# Antibody Fv Mutations at the Surface of Pichia PCC1

The target is PCC1, a subunit of the EKC/KEOPS complex, from the yeast Pichia.

Target sequence: MPFPVSVQVNIPFGSIEQARIARDALRPDPVLKSDQSSLEYSVQDSQLNISVRGVDDRIVRVSVNNVLENLKTIIECFEVFSQSG

The first baseline is an antibody Fv, with each chain numbered sequentially from its first residue.

Starting heavy and light chains: VH: DVQLQESGPSLVKPSQTLSLTCSVTGDSISLGFWSWIRKFPGNRLEYMGYVNFNENTYYNPSLKSRISITRDTSKNQYYLDLNSVTTEDTATYYCANILLRYWGQGTLVTVSA VL: DIVLTQSPATLSVTPGNSVSLSCRASQSVKKFLHWYQQKSHESPRLLIKYANKRDSGIPSRFSGSGSGTDFTLSINSVETEDFGMYFCQQDESILETFGGGTKLEIK

Predicted structure:
């Protein structure tokens, strides 16, 4: 198994629209140390699911923290998004 | 209400760069995702890419060596540049927001010698 | 790329009758399938979002169903204003794609 350490982060949103916007905002960002970790994003209903895999606990922790920092920025912008579903 | 309006040339010669502007009113482009889509003769629609609030872009892999999408928040406009065009780039070009709910009226660009 | 295949390519119908339009995805798009109407010389208009949710202001004669790979747009009691092109679109993948369209025309 090339990435034996994994963490699942599941984030509920108020709507499928918000979860989708969060997914789409995160997907273009560069994967941190792509030869040592991977990130996968999916949406189920109104929940954003993030699968973080890596070679060891340290890499996964760094990757999770980076994703959460980016997500905080996205969430802070939701009140001002004019787009609605 | 949000409105999008494409502008730019209707005729471009092969090998040149196609440059279009989308002017947005009724909302600020400093937030959200701002897309370009084109419709070929024969009604085939192709998603070209977007620019978002962090200046991050996504480009259709079939175009990524030729395409650039940028924005100017002070003018509330975003732009398409498509390099090295051929007659196969003849299409109606639309700007649209992330959910593709609001579309511009479309502008026909013909690539011809 | 996720390919969306629409059928039929053309559908002839007498006003007042009901129709169903099909969209099939080459792999699961979950509920991230949307339907648009495009009349001649107009931009596309969103009808149905997330497989089965009508957009604001869309008449109740339009409905959508399906998930995963098989989706249907239904129009009950077609009106003369409904003739035109219908497209499905998916945004499950970062590369969004469109179906080839179904032309709805008067019989």

All structures and outcomes here are computed by a structure prediction model, not measured, and real binding may differ.

## Heavy L99I

The first variant changes L99, in CDR-H3 of the heavy chain, to isoleucine. The mutation is computed to be neutral, so the baseline stays as it is. In the baseline, L99 packs against the target's E17 and R20. I99 keeps only light contact with both, while heavy Y50 gains packing on the target's P28. Leucine and isoleucine match in size and polarity, which may be why the exchange costs so little here.

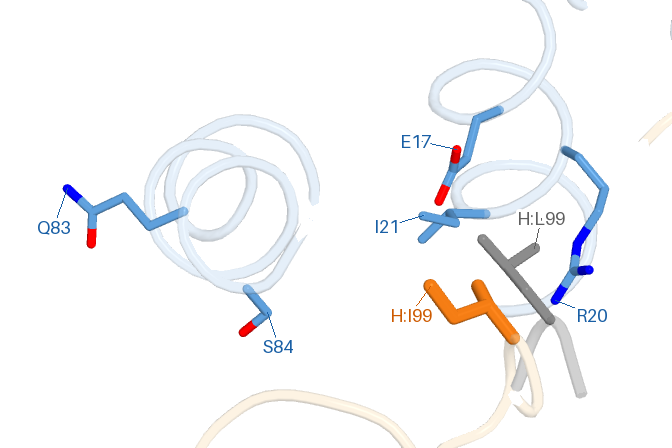
Heavy L99I, with the old side chain in gray, the new one in orange and target residues, including E17 and R20, in blue. Each close-up shows one of several predicted models, with close polar atoms joined by dashes; only those that persist from model to model count as bonds in the text.

## Heavy R101D with light I94P

This variant joins two mutations: R101D in CDR-H3 and I94P in CDR-L3 of the light chain. Together they are computed to be strongly unfavorable, and the baseline is kept. R101 has no steady contact with the target, and I94 only grazes the target's R27 and P28. With both mutations in place, the model no longer settles on a reliable placement of the antibody. Such modest starting contacts do not explain so large a loss. One possibility is that proline, which restricts the backbone, disturbs the light-chain loop, but the pair does not show which mutation does the harm.

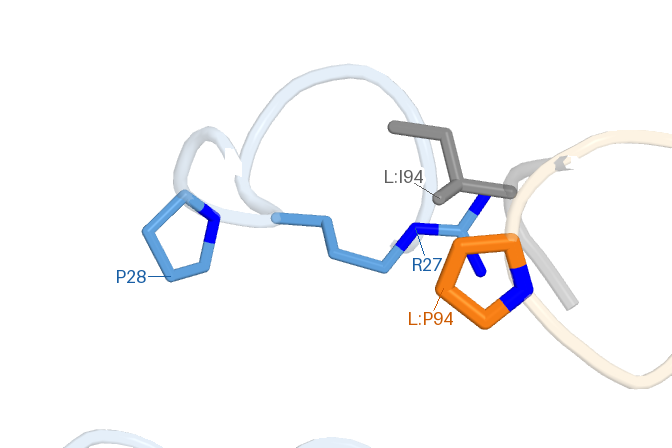
Light I94P, drawn with the target's R27 and P28.

## Light E96Y

Here E96, in CDR-L3, becomes tyrosine. The mutation is computed to be favorable, and the variant becomes the new baseline. E96 forms a salt bridge with the target's R20. Y96 gives that up, and instead packs on the target's D24 and hydrogen-bonds to it. Elsewhere, heavy Y50 gains packing on P28 and heavy F53 on T73, heavy F33 shifts its packing from D24 to I21, and light E92 loses a salt bridge with R23. A likely reason for the gain is charge: tyrosine can sit beside the acidic D24 without the repulsion that a glutamate would bring.

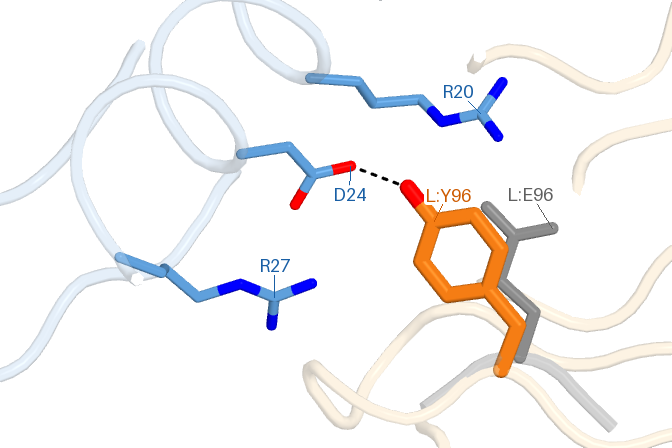
Light E96Y, drawn with the target's R20, D24 and R27.

## Light K31Q

K31, in CDR-L1, is replaced by glutamine. The model computes no real difference, so this mutation is not carried forward. K31 makes no steady contact with the target, and Q31 only brushes I16 and D45. A residue that contributes so little in either form can plausibly change without consequence.

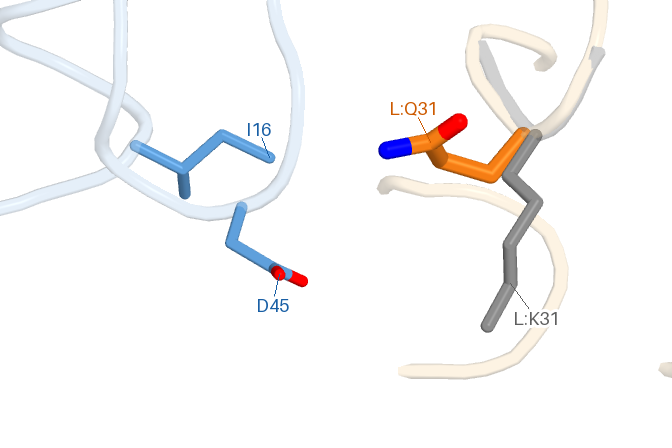
Light K31Q, drawn with the target's I16 and D45.

## Heavy F33H with light F32W

This variant changes F33 in CDR-H1 to histidine and F32 in CDR-L1 to tryptophan. The combination is computed to be unfavorable, and the baseline stands. F33 packs on the target's I21 and A25, and its backbone hydrogen-bonds to Q83. H33 packs on D24 and A25 instead, and its side chain hydrogen-bonds to the backbone of A25. On the light chain, F32 packs on R20 and V43, whereas W32 packs on I16 and V43, and the neighboring H34 gains a hydrogen bond to R20. The new contacts look reasonable on paper, so they do not explain the loss, nor can it be assigned to one mutation.

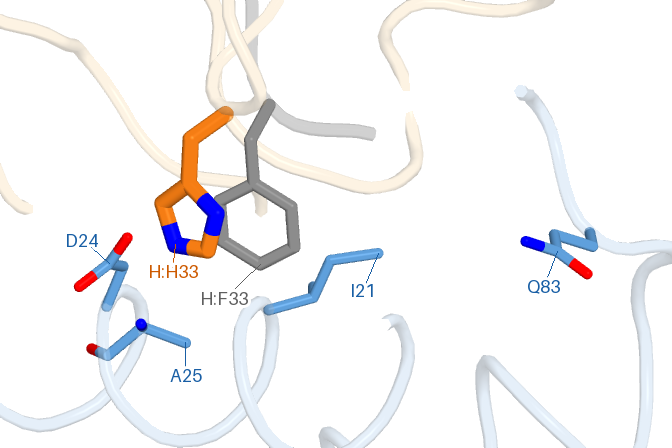
Heavy F33H, drawn with the target's I21, D24, A25 and Q83.

## Heavy N56K

N56, in CDR-H2, becomes lysine. This is computed to be a favorable mutation, and the variant is the new baseline. N56 hydrogen-bonds to the target's D29; K56 forms a salt bridge with the same residue. Heavy L31 loses its packing on C77 in exchange. The benefit probably comes from opposite charges, since a positive lysine suits an acidic partner better than a neutral asparagine does.

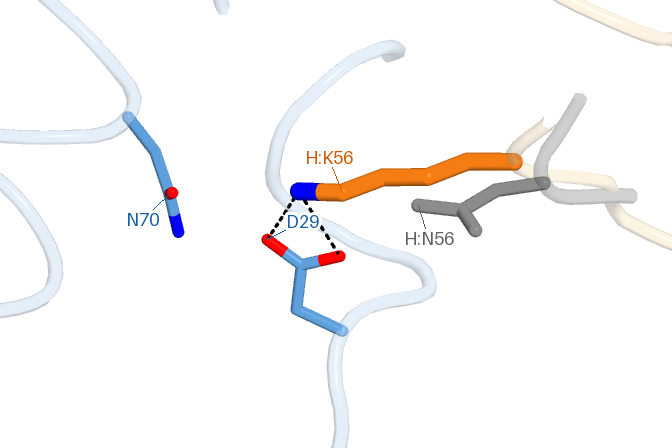
Heavy N56K, drawn with the target's D29 and N70.

## Heavy L31R with heavy N97L

Two heavy-chain mutations are combined, L31R in CDR-H1 and N97L in CDR-H3. The variant is computed to be unfavorable, leaving the baseline unchanged. L31 packs on the target's V80 and F81, while R31 packs on C77 and V80. Position 97 has no steady contact before or after. Further away, heavy Y58 loses its packing on P28, and the light chain loses a hydrogen bond from Y50 to E17 and a salt bridge from D91 to R23. Some packing is gained by heavy F33, heavy F53 and light D91. A charged arginine is probably a poor match for the apolar patch that L31 covers, although N97L may share the blame.

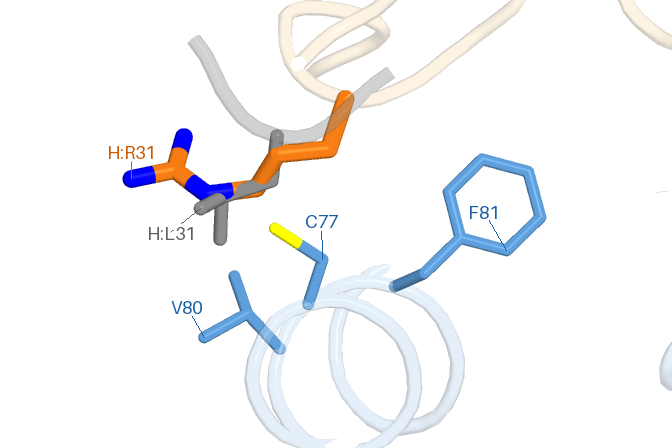
Heavy L31R, drawn with the target's C77, V80 and F81.

## Heavy F53M with light I94G

This variant pairs F53M in CDR-H2 with I94G in CDR-L3. It is computed to be unfavorable and is set aside. F53 packs on the target's T73, I74 and C77; M53 keeps I74 and C77 but loses T73. I94 packs on R27 and P28, whereas G94 is left with only slight contact with R27. Both replacements give up packing, and glycine, which has no side chain beyond a hydrogen, can offer little in return. How the loss divides between the two positions is unknown.

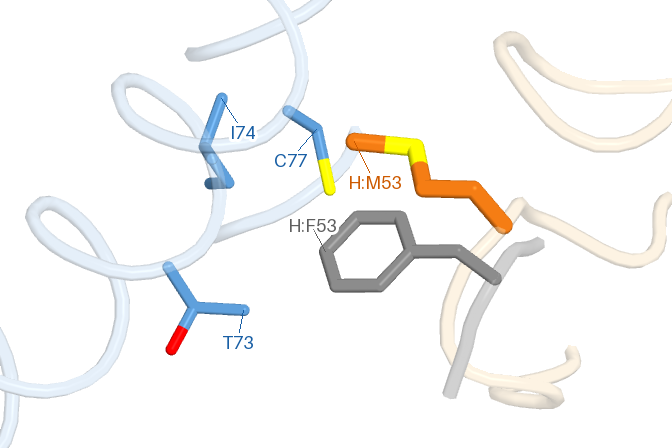
Heavy F53M, drawn with the target's T73, I74 and C77.

## Heavy Y58Q

Y58, in CDR-H2, is changed to glutamine. The mutation is computed to be unfavorable, so the baseline remains. Both Y58 and Q58 pack on the target's P28. The changes lie elsewhere: light I94 loses its packing on P28 and light Y96 its packing on D24, while heavy L31 gains packing on C77 and light D91 on R20. A plausible reason is polarity, since glutamine offers the apolar proline a less suitable surface than tyrosine's ring.

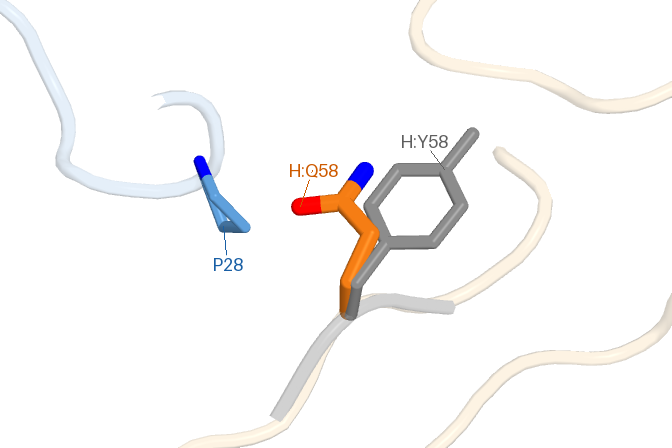
Heavy Y58Q, drawn with the target's P28.

## Heavy D27F with light D91F

Two aspartates become phenylalanine, D27 in CDR-H1 and D91 in CDR-L3. The result is computed to be strongly unfavorable, and the baseline is retained. D27 has no steady contact with the target. D91, by contrast, forms salt bridges with R20 and R23, and its backbone hydrogen-bonds to R23 and R27, all despite lying close to the like-charged D24. The variant has no reliable predicted placement on the target. Phenylalanine carries no charge to pair with the arginines, so D91F is the likelier source of the damage, though this variant alone cannot prove it.

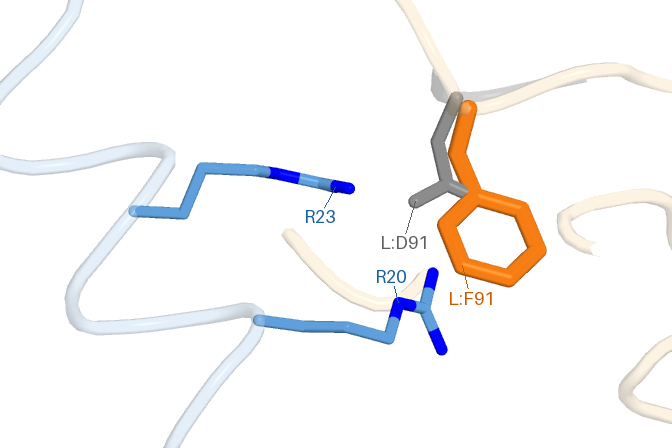
Light D91F, laid onto the earlier design's pose and drawn with the target's R20 and R23.

## Heavy N97K

N97, in CDR-H3, becomes lysine. This single mutation is computed to be strongly unfavorable, and the baseline is unchanged. N97 has no steady contact with the target, and K97 merely grazes F81. Around it, heavy F53 loses packing on T73, heavy Y58 on P28 and heavy L99 on E17. Heavy F33 gains packing on D24, heavy F53 gains packing on A25, and light E92 gains a salt bridge with R23. Placing a positive charge beside an aromatic, apolar residue without an acidic partner may be part of the cost.

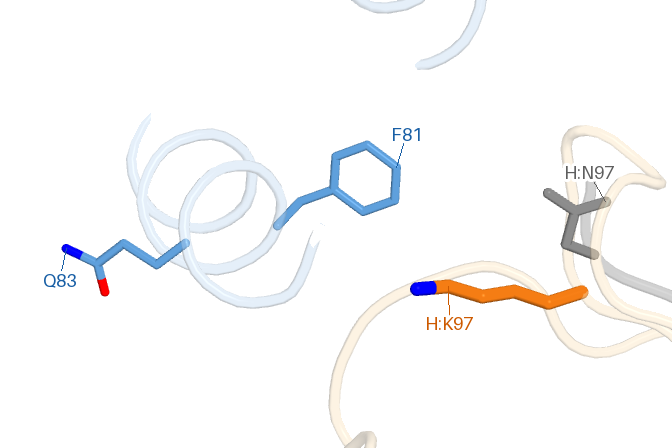
Heavy N97K, drawn with the target's F81 and Q83.

## Heavy L99K

Position 99 of CDR-H3 is tested again, now with lysine. The mutation is computed to be strongly unfavorable, and the baseline is kept. In this baseline, L99 packs on the target's E17, R20 and I21. K99 holds on to E17 and I21 but loses R20. The variant also loses heavy Y58's packing on P28, along with light D91's salt bridge to R23 and its backbone hydrogen bond to R27, while the backbone of light E92 gains a hydrogen bond to R23. Lysine and R20 are both positive, so repulsion between them probably outweighs any attraction to E17.

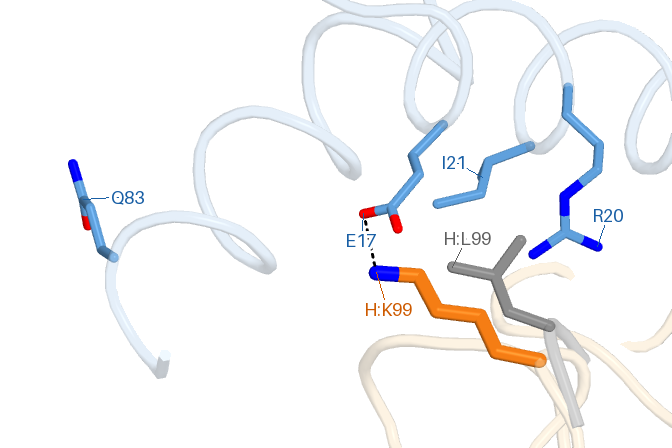
Heavy L99K, drawn with the target's E17, R20, I21 and Q83.

## Heavy D27L

D27, in CDR-H1, is now changed alone, to leucine. The mutation is computed to be unfavorable, and the baseline holds. Neither D27 nor L27 has steady contact with the target. On the light chain, D91 gains packing on R20 and moves out of its close approach to D24, and E92 gains a salt bridge with R23. Those shifts would seem helpful, so the contacts do not explain the loss.

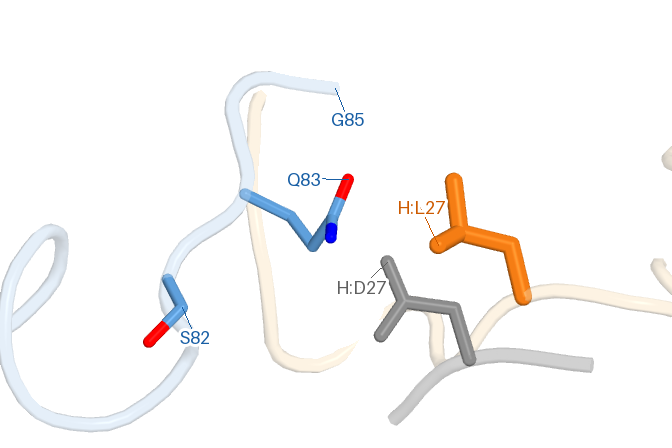
Heavy D27L, drawn with the target's S82, Q83 and G85.

## Heavy L99I on the current baseline

The isoleucine mutation at heavy position 99 returns, this time alongside Y96 and K56. In this setting it is computed to be unfavorable, and the baseline stays. L99 packs on E17, R20 and I21; I99 keeps only faint contact with E17 and R20. Light Y50 loses its hydrogen bonds to E17 and R20, and light D91 its salt bridge with R23. Gains in packing by heavy L31 and light D91, and a salt bridge from light E92 to R23, do not make up for this. Leucine has more packing to lose here than in the starting design, which may be why the same exchange now carries a cost.

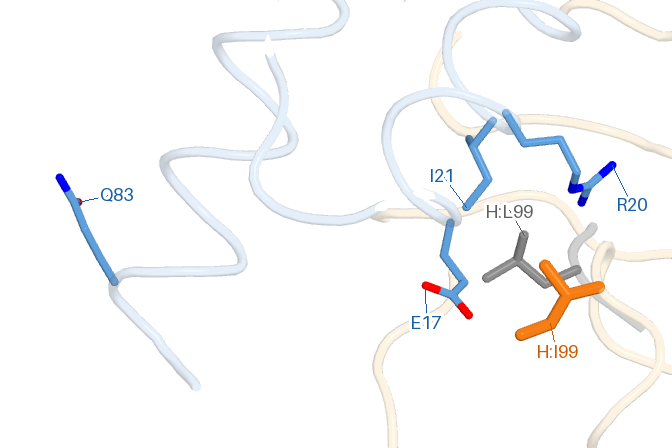
Heavy L99I on the current baseline, drawn with the target's E17, R20, I21 and Q83.

## Heavy F33S with heavy Y58L

This variant combines F33S in CDR-H1 with Y58L in CDR-H2. The pair is computed to be favorable and becomes the new baseline. F33 packs on the target's I21 and A25, while S33 only touches A25 lightly. L58 keeps Y58's packing on P28 and adds R27. Nearby, heavy Y50 packs on D24, and the side chain of heavy N52 hydrogen-bonds to the backbone of A25 and packs on P28. In return, heavy F53 loses C77, K56 loses its salt bridge with D29, and light I94 loses P28. Serine is much smaller than phenylalanine, which may leave room for Y50 and N52 to engage, but the two mutations are not separated.

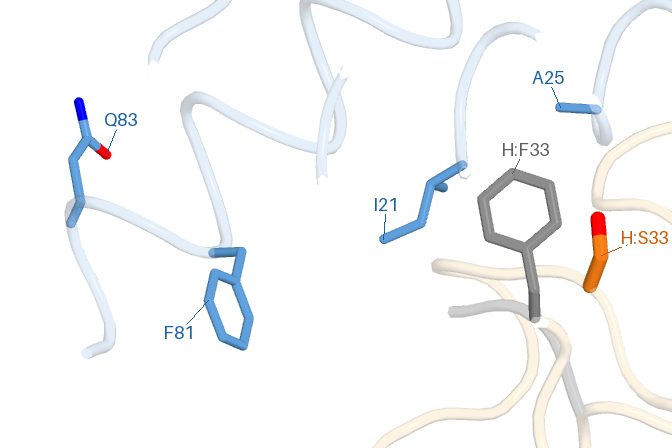
Heavy F33S, drawn with the target's I21, A25, F81 and Q83.

## Heavy S33R

The new serine in CDR-H1 is replaced by arginine. The mutation is computed to be strongly unfavorable, and the baseline is kept. S33 makes only light contact with A25, yet with R33 the model finds no dependable placement for the antibody. Arginine is far bulkier than serine and probably does not fit where the small residue does.

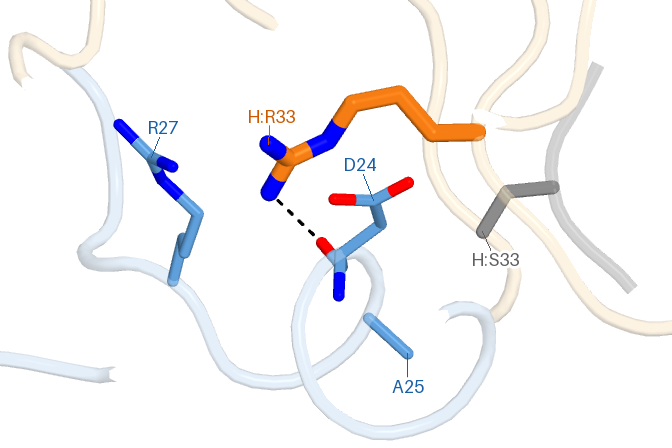
Heavy S33R, drawn with the target's D24, A25 and R27.

## The final design

The best design is therefore the last baseline, which carries light E96Y and heavy N56K, F33S and Y58L. It is predicted to be far better than the starting antibody, with a confident modelled interface.

Final heavy and light chains: VH: DVQLQESGPSLVKPSQTLSLTCSVTGDSISLGSWSWIRKFPGNRLEYMGYVNFNEKTLYNPSLKSRISITRDTSKNQYYLDLNSVTTEDTATYYCANILLRYWGQGTLVTVSA VL: DIVLTQSPATLSVTPGNSVSLSCRASQSVKKFLHWYQQKSHESPRLLIKYANKRDSGIPSRFSGSGSGTDFTLSINSVETEDFGMYFCQQDESILYTFGGGTKLEIK

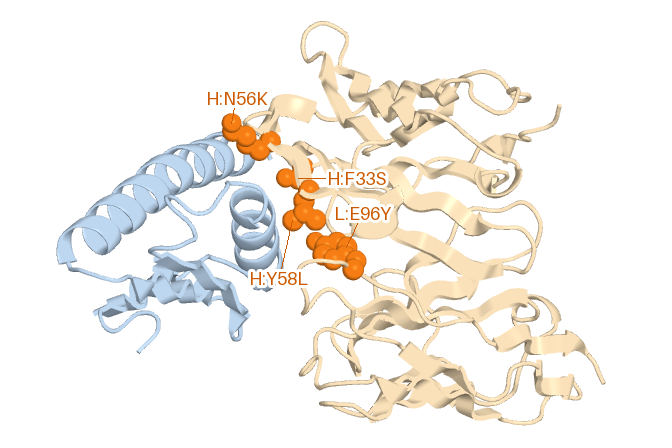
The whole final complex, with the target in pale blue, the antibody in pale orange and the side chains that differ from the start as orange spheres.

## What this target wants from a binder

The predictions favor a light chain that answers the target's arginines, R20, R23 and R27. D91 does this with its negative charge and its backbone, and the variant that loses it fares very badly, though D27F is present too. Acid is not best everywhere: at light position 96, beside D24, tyrosine is preferred to glutamate. Light I94 is best left alone, since proline and glycine both appear only in unfavorable pairs.

On the heavy chain, position 99 calls for leucine against E17, R20 and I21. Isoleucine is neutral at best, and lysine is strongly disfavored. Position 58, against P28, favors an apolar side chain over glutamine, with leucine present in the best design. Position 33 appears to favor a small residue that lets Y50 and N52 reach D24, A25 and P28, and arginine there is predicted to be ruinous. Lysine at position 56 helps when introduced, though its salt bridge with D29 is absent from the final model, where it packs on P28. F53 and L31 supply apolar packing, and their replacements fail only in combinations, so their individual worth is less certain.

The main thing to avoid is added positive charge near the arginines or the apolar patch, as at heavy positions 99 and 97. Positions without steady contacts also deserve care: light K31 tolerates change, but heavy D27 and N97 do not, for reasons the contacts leave largely open.